A nanobody against the nucleoid-associated protein HG443_002630

The surface covered by this nanobody belongs to HG443_002630, a nucleoid-associated protein from Candidatus Saccharibacteria. It takes in several strands, the adjoining loops and part of a helical face, where acidic side chains are interspersed with small hydrophobic ones. Every structure and outcome described here was predicted, and none was measured.

The target sequence: MAGFKDQMAMMQKLRKAQKELANELVEVEAGDGAVVIQFSGELKVVDVKIDPELIDLDNKAQLEGWIKSAIRDGLKAAQEVATEKMKPLMGGLGGMMGM

The starting nanobody: QVQLVETGGGLVQPGGSLRLSCTASGFTVSDYYMRWVRQAPGKGLEWLSGITRNRGVPTYADSVKGRFTISRDNAKNTLYLQMNSLQPDDTAVYFCAAGSNGDVVFLNSPRGFDYWGQGTQVTVSS

Residues are numbered sequentially along each chain, without an antibody numbering scheme. In the starting model, the binder's CDR3 loop ran alongside a target strand, pairing backbone to backbone with Leu25, Glu27 and Glu29. CDR1 reached target Glu27, while CDR2 extended as far as target Asp32 and Leu54. Each variant was made from the best design so far, which we will call the reference, and compared with it.

The first variant, G99L in CDR3, came out behind in the prediction. Binder Gly99 had no persistent contact with the target, and with leucine there the complex could not be modelled reliably. The branched side chain may have disturbed the loop's shape, but the contacts offer no explanation.

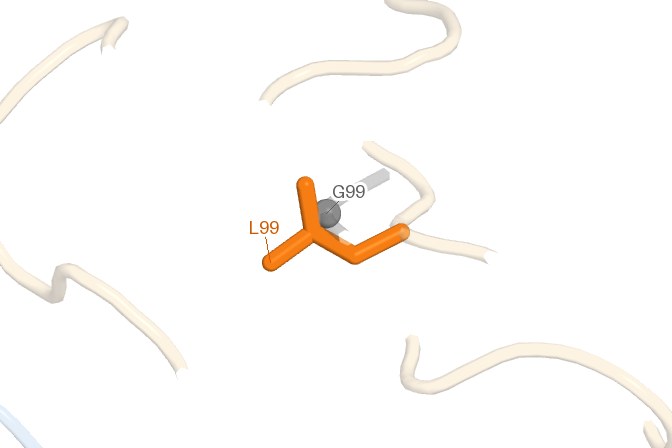
The G99L site, with no target residue near enough to draw; in close-ups the old side chain is gray, the new one orange and target residues blue. The close-ups each come from a single predicted structure, whose polar contacts are dashed; the description keeps to bonds found in a majority of the models.

Combining R55F in CDR2 with L107K, S109N and R111N in CDR3 was computed to be unfavorable. Binder Arg55 had formed a salt bridge with target Asp32, and Arg111 with target Glu80 and Glu84. Binder Leu107 had rested against the paired strand, while Ser109 only grazed target Glu24. No dependable arrangement emerged. Losing those salt bridges is a plausible cause, though no mutation can be singled out.

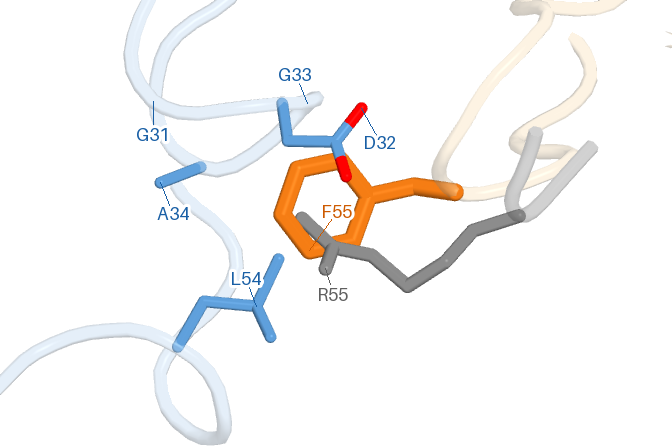
R55F, with the variant laid onto the reference pose, near target Asp32, Gly33 and Leu54.

Y33R in CDR1 was predicted to stabilize the complex. Binder Tyr33 had leaned on target Glu27 and hydrogen-bonded to it, whereas arginine made salt bridges with both Glu27 and Glu29 and lay against the latter. Binder Arg55 also gained salt bridges to target Asp51 and Glu53. A long, positive side chain probably suits two acids projecting from the same face of a strand. This variant became the reference.

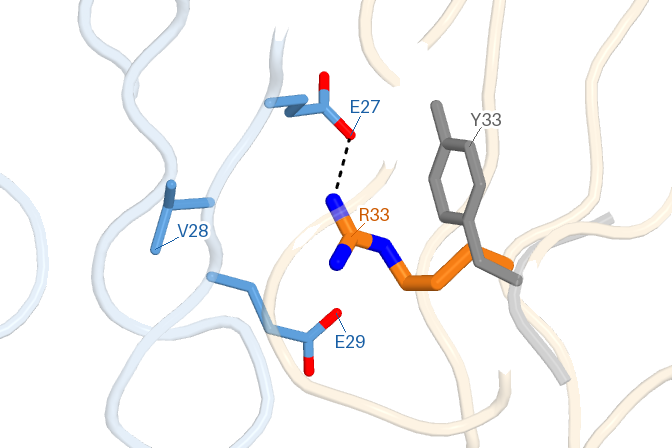
Y33R beside target Glu27, Val28 and Glu29.

For R33Y together with N108S, S109K and R111G, the predicted effect was negative. The mutations removed binder Arg33's new salt bridges and Arg111's bridge to target Glu84. They also replaced the lightly engaged Ser109 and shortened Asn108, which had hydrogen-bonded to the target backbone at Asn23 and Leu25. The binder's placement became uncertain, and undoing Y33R likely contributed to the setback.

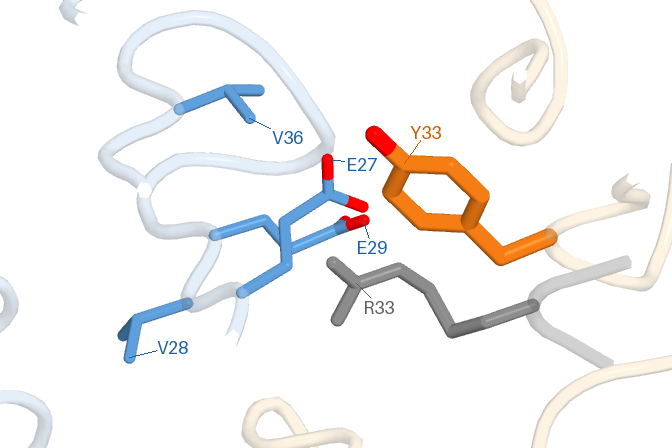
R33Y near target Glu27, Val28, Glu29 and Val36.

L107I in CDR3 was predicted to be harmless, with no clear gain. Like leucine, isoleucine kept the backbone bond to target Leu25 and sat against Leu25 and Glu27. It no longer reached target Gln38, but new packing elsewhere, including binder Val104 against target Asp73, may have compensated. The reference kept leucine.

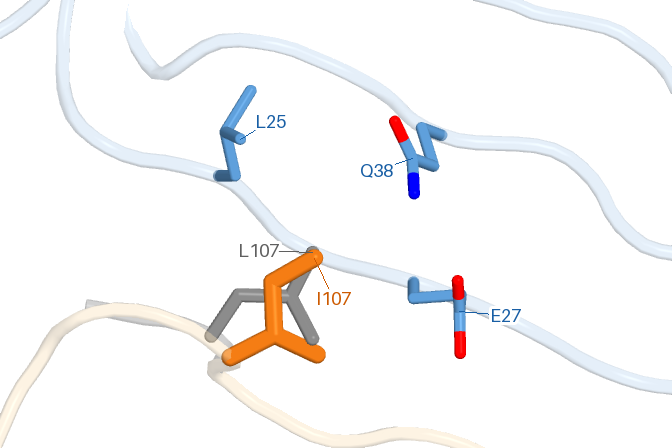
L107I with target Leu25, Glu27 and Gln38.

The charge reversal D103R in CDR3 came out level in the prediction. Arginine preserved the backbone pairing with target Glu29 and added a hydrogen bond to Ser69 and a salt bridge to Asp73. Meanwhile, binder Arg33 lost its bridge to target Glu29, and binder Arg55 its bridge to target Glu53. The gains and losses perhaps cancelled, and the mutation was not kept.

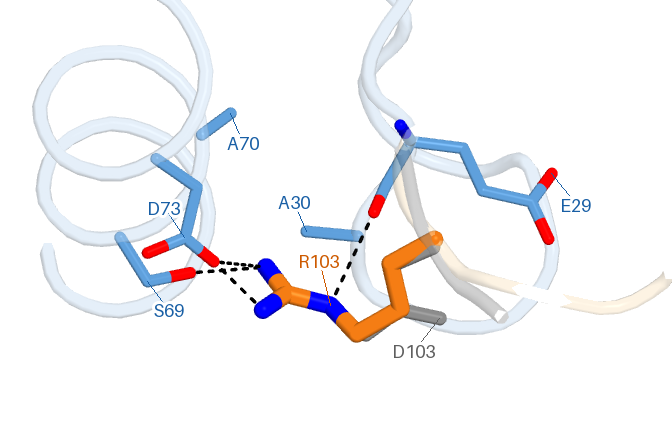
D103R among target Glu29, Ser69 and Asp73.

G99L, now on the reference carrying Arg33, was predicted to be very harmful. Again the glycine had no lasting target contact to lose, and again the leucine variant could not be placed with confidence. That suggests a problem within the binder itself.

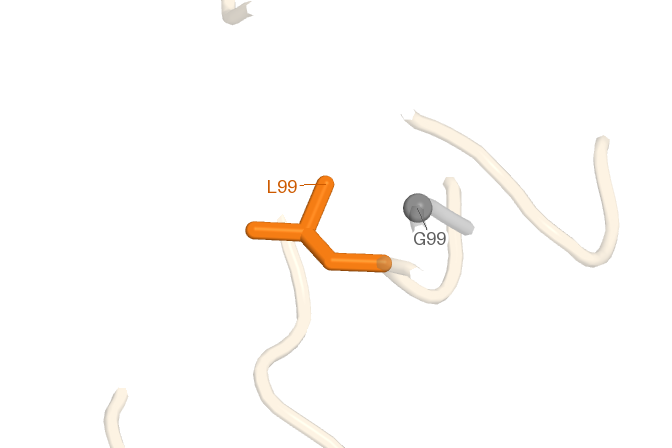
G99L, with no target residue close enough to be shown.

A variant with N54H and R55W in CDR2 and V105W and N108Y in CDR3 came out far behind in the prediction. Binder Asn54 had hydrogen-bonded to target Asp32, and Arg55 had paired with target Asp51 and Glu53. Binder Val105 and Asn108 had both bonded to the target backbone. No trustworthy model resulted. The rings may have crowded the interface and cost polar contacts, but their separate effects are unknown.

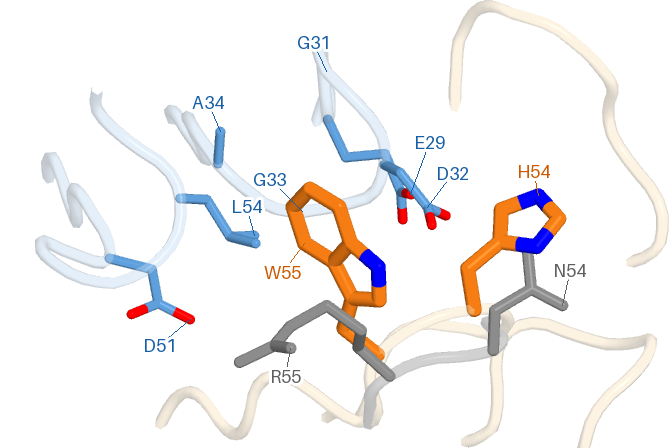
R55W and N54H, with the variant laid onto the reference pose, near target Asp32, Asp51 and Leu54.

D103Y was computed to be unfavorable. Tyrosine made the same backbone bond to target Glu29 that aspartate had, and its ring found no partner. The contacts do not account for the decline.

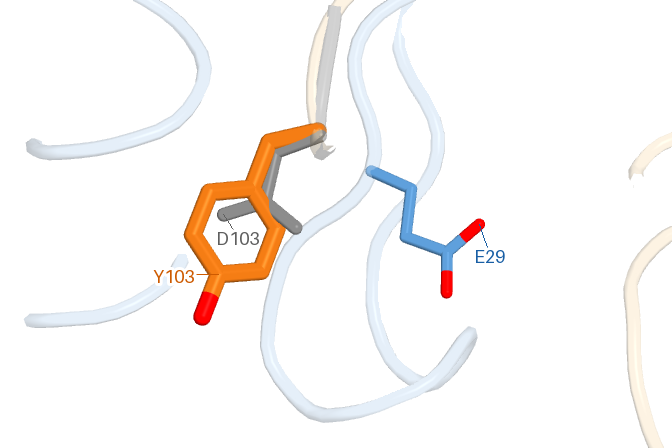
D103Y next to target Glu29.

L107Y was predicted to destabilize the complex severely. Binder Leu107 had nestled against target Leu25, Glu27 and Gln38, and with tyrosine no reliable binding geometry was found. Since isoleucine had been tolerated on this same reference, the ring may simply have been too large for the site.

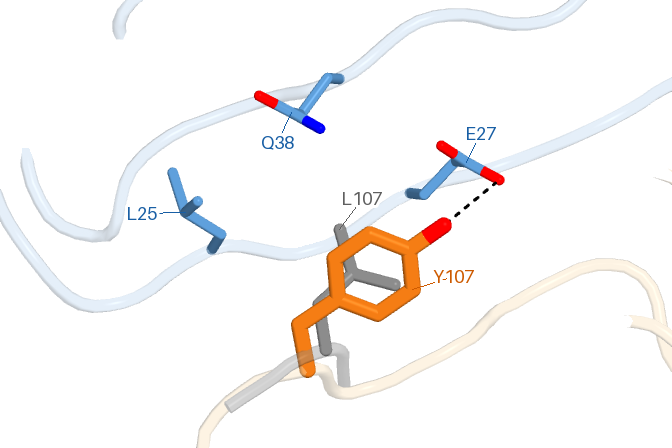
L107Y beside target Leu25, Glu27 and Gln38.

The predicted effect of V57I and P58I in CDR2, with G99N and D103S in CDR3, was positive. Binder Val57 had only brushed the target, but Ile57 settled against target Val36, Lys49, Ile50 and Asp51. Binder position 58 lost a backbone hydrogen bond to target Lys49, Asn99 made no regular contact, and Ser103 kept the strand pairing. Elsewhere, binder Arg35, Arg53 and Asn54 gained polar contacts with target Glu27, Asp32 and Asp51 respectively, while binder Arg55 lost its salt bridges.

Fuller packing by Ile57 is an attractive explanation, although no variant isolated it. Position 99 evidently could accept something other than glycine, at least in this company. All four mutations entered the reference.

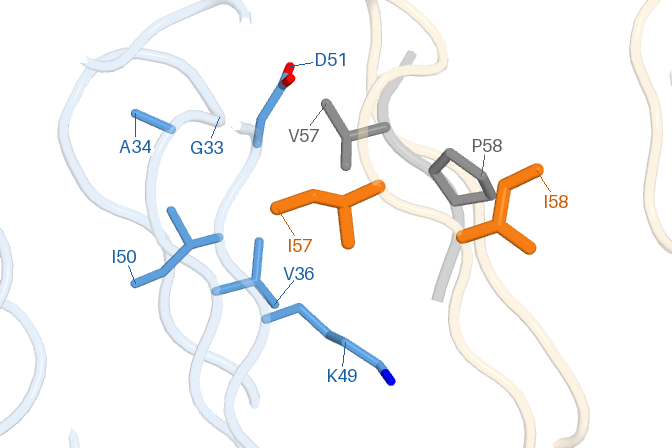
V57I and P58I near target Val36, Lys49, Ile50 and Asp51.

R53E, G56P, S103N and R111Y together were computed to be strongly unfavorable. Binder Arg53 had formed salt bridges with target Glu29 and Asp32, whereas glutamate put a negative charge beside Glu29. Binder positions 56 and 111 gave up glancing contacts, and Arg35 and Asn54 lost their recent gains. Binder Asn103 did add a hydrogen bond to target Asp73. Charge repulsion is a likely contributor, though proline may also have reshaped CDR2.

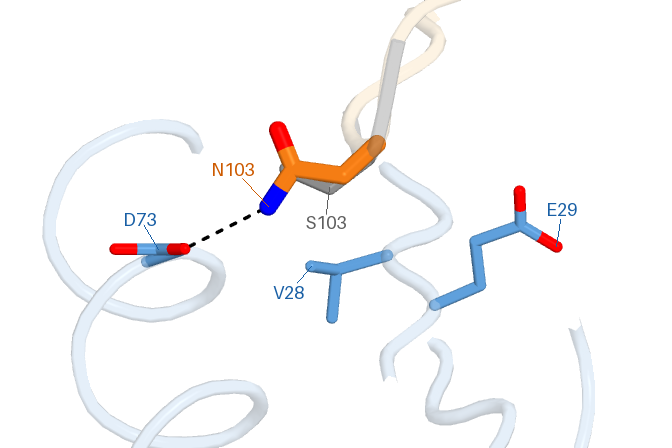
S103N with target Val28, Glu29 and Asp73.

S30T in CDR1 came out behind in the prediction. Neither serine nor threonine consistently reached the target. Binder Arg35 lost its salt bridge to target Glu27, Asn54 its hydrogen bond to target Asp51, and Ile57 its contact with target Val36, although binder Arg33 and Arg55 gained contacts. The cost was presumably indirect, through a shift of the loops.

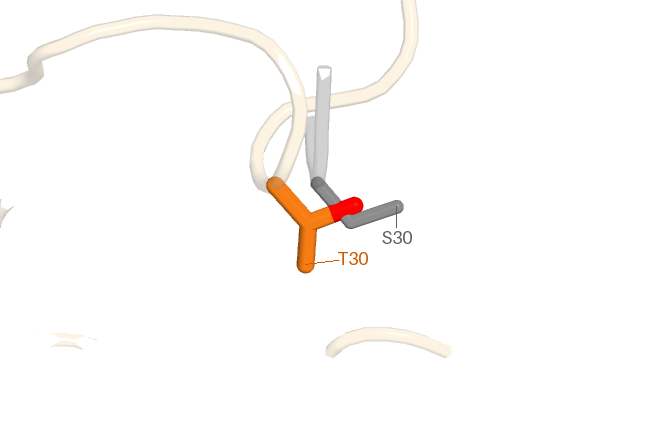
S30T, with no target residue within drawing distance.

For S103E, the predicted effect was neutral. Glutamate, like serine, simply paired its backbone with target Glu29. This position appeared to work mainly through its main chain, though the tyrosine result warns against assuming that any side chain will do. Serine stayed in the reference.

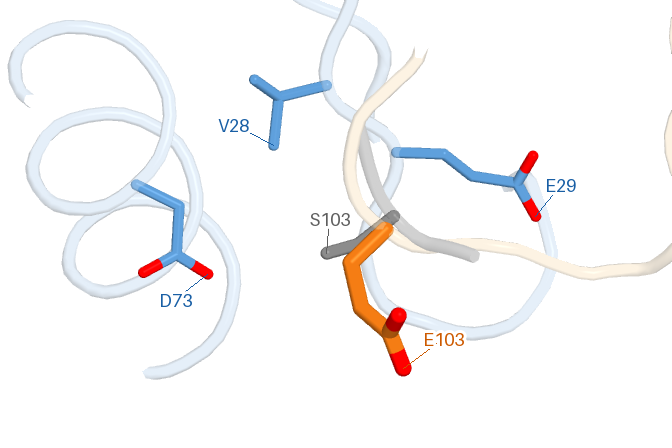
S103E near target Val28, Glu29 and Asp73.

P110G in CDR3 was predicted to be helpful. Neither residue held a contact with the target, but nearby binder residues engaged it more fully: Val104 met target Asp73 and Ala77, and Phe106 met target Glu24. Binder Asn108 lost its bond to the backbone of target Leu25. Removing proline's constraint may have let the loop settle against the helix, and this variant became the reference.

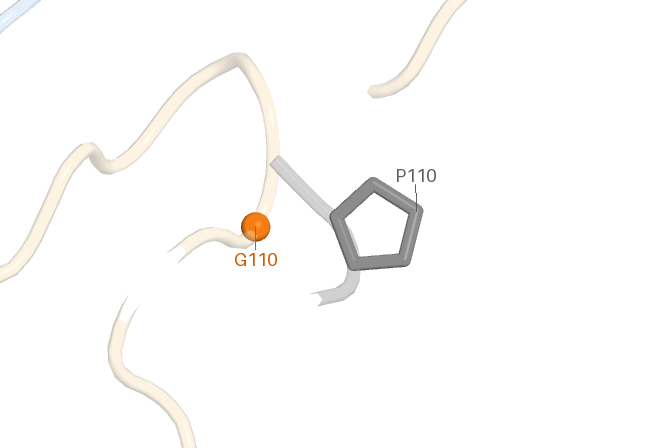
P110G, with no target residue near enough to appear.

N108D came out far behind in the prediction. Binder Asn108 had hydrogen-bonded to the backbone of target Asn23 and lain against Glu24, whereas aspartate only skimmed this stretch. The packing just gained by binder Val104 and Phe106 also disappeared. Aspartate lacks the amide's hydrogen-bond donor and brings a negative charge near target Glu24, and both probably mattered.

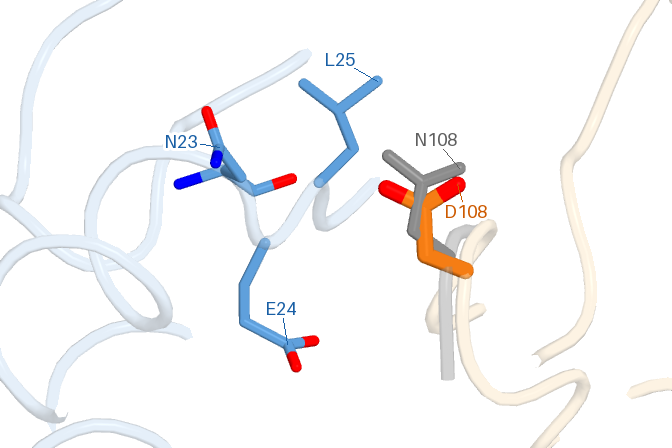
N108D beside target Asn23, Glu24 and Leu25.

G56K and I57Q in CDR2, with F106H and L107N in CDR3, were predicted to destabilize the complex greatly. Binder Phe106 had covered target Glu24, Val26, Ala77, Ala78 and Val81, but histidine retained only Glu24. Likewise, binder Gln57 kept only target Lys49 from isoleucine's patch. Binder Lys56 gained a salt bridge to target Glu53, and Asn107 exchanged packing on target Glu27 for a hydrogen bond. These polar gains apparently could not replace the lost hydrophobic packing, though the mutations were not tested separately.

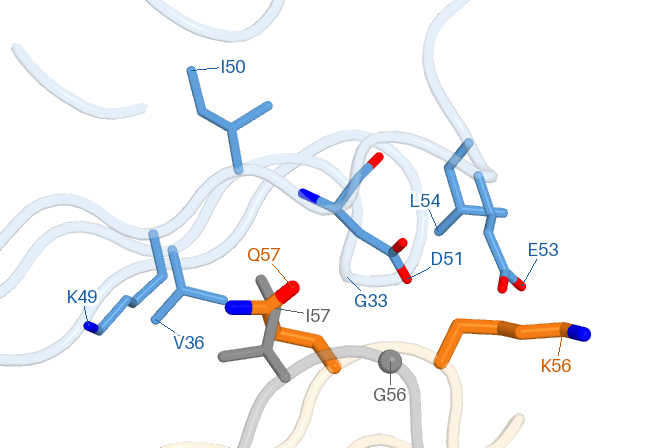
I57Q and G56K among target Val36, Lys49, Asp51, Glu53 and Leu54.

L107I, repeated on the current reference, was computed to be unfavorable. Isoleucine matched leucine's backbone bonds to target Glu24 and Leu25 and its packing against Leu25 and Glu27, so the contacts leave the result unexplained. A swap that was harmless in one background did not remain so in another.

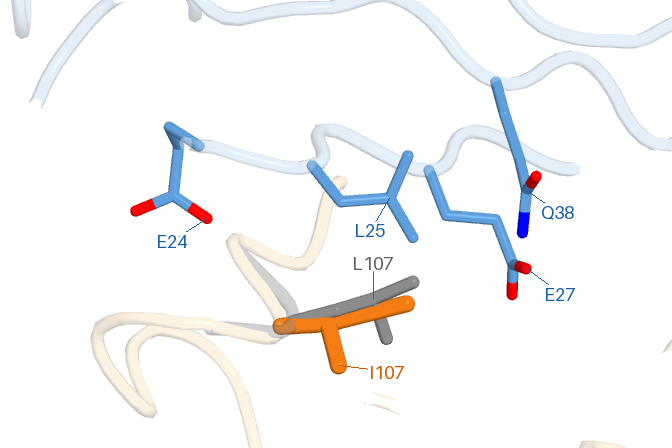
L107I with target Glu24, Leu25, Glu27 and Gln38.

N101V in CDR3 came out about even in the prediction. Binder Asn101 had hydrogen-bonded to target Asp32, and valine rested against that residue instead. One contact may have stood in for the other, and the reference kept asparagine.

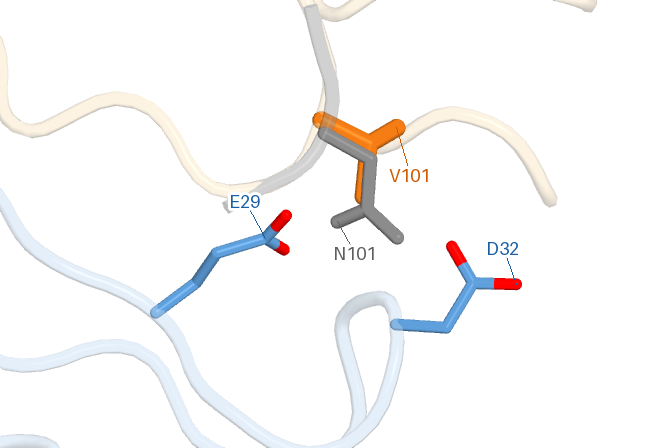
N101V near target Glu29 and Asp32.

The best design overall carried Y33R, V57I, P58I, G99N, D103S and P110G. It came out far ahead of the starting nanobody in the prediction, with a confidently modelled interface.

The final nanobody: QVQLVETGGGLVQPGGSLRLSCTASGFTVSDYRMRWVRQAPGKGLEWLSGITRNRGIITYADSVKGRFTISRDNAKNTLYLQMNSLQPDDTAVYFCAANSNGSVVFLNSGRGFDYWGQGTQVTVSS

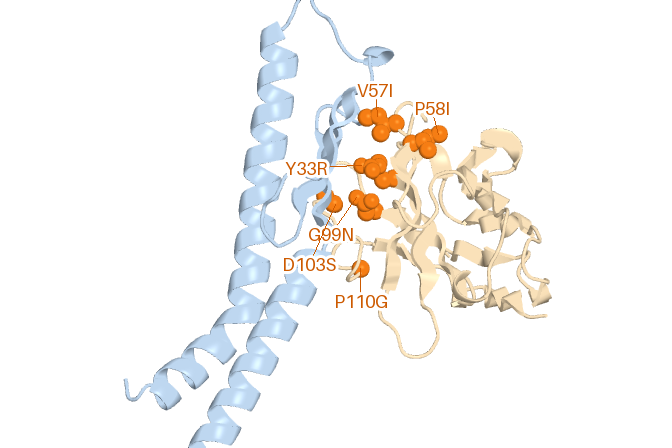
The whole final complex, with the target pale blue, the binder pale orange and the side chains that differ from the start as orange spheres.

For this target, the predictions favored a binder whose CDR3 positions 103, 105 and 107 pair their backbone with target Glu29, Glu27 and Leu25. Hydrophobic side chains supported that pairing: binder Val104 and Phe106 spanned the strand and the helix, Leu107 lay on the strand, and Ile57 covered the patch around target Val36. The target's acids were best met by positive charge, most clearly arginine at binder position 33, with Arg35, Arg53 and Arg111 also forming salt bridges. Position 108 suited a neutral hydrogen-bond donor, and position 110 did better with flexible glycine than with proline.

The predictions argued against aspartate at binder position 108, tyrosine at 103 or 107 and leucine at 99. Combined variants also cast doubt on an acid at 53 and on polar replacements at 57 and 106. Even conservative swaps at 30 and 107 could carry a cost. Above all, the models favored keeping the strand pairing and its hydrophobic packing intact, with arginines facing the surrounding acids.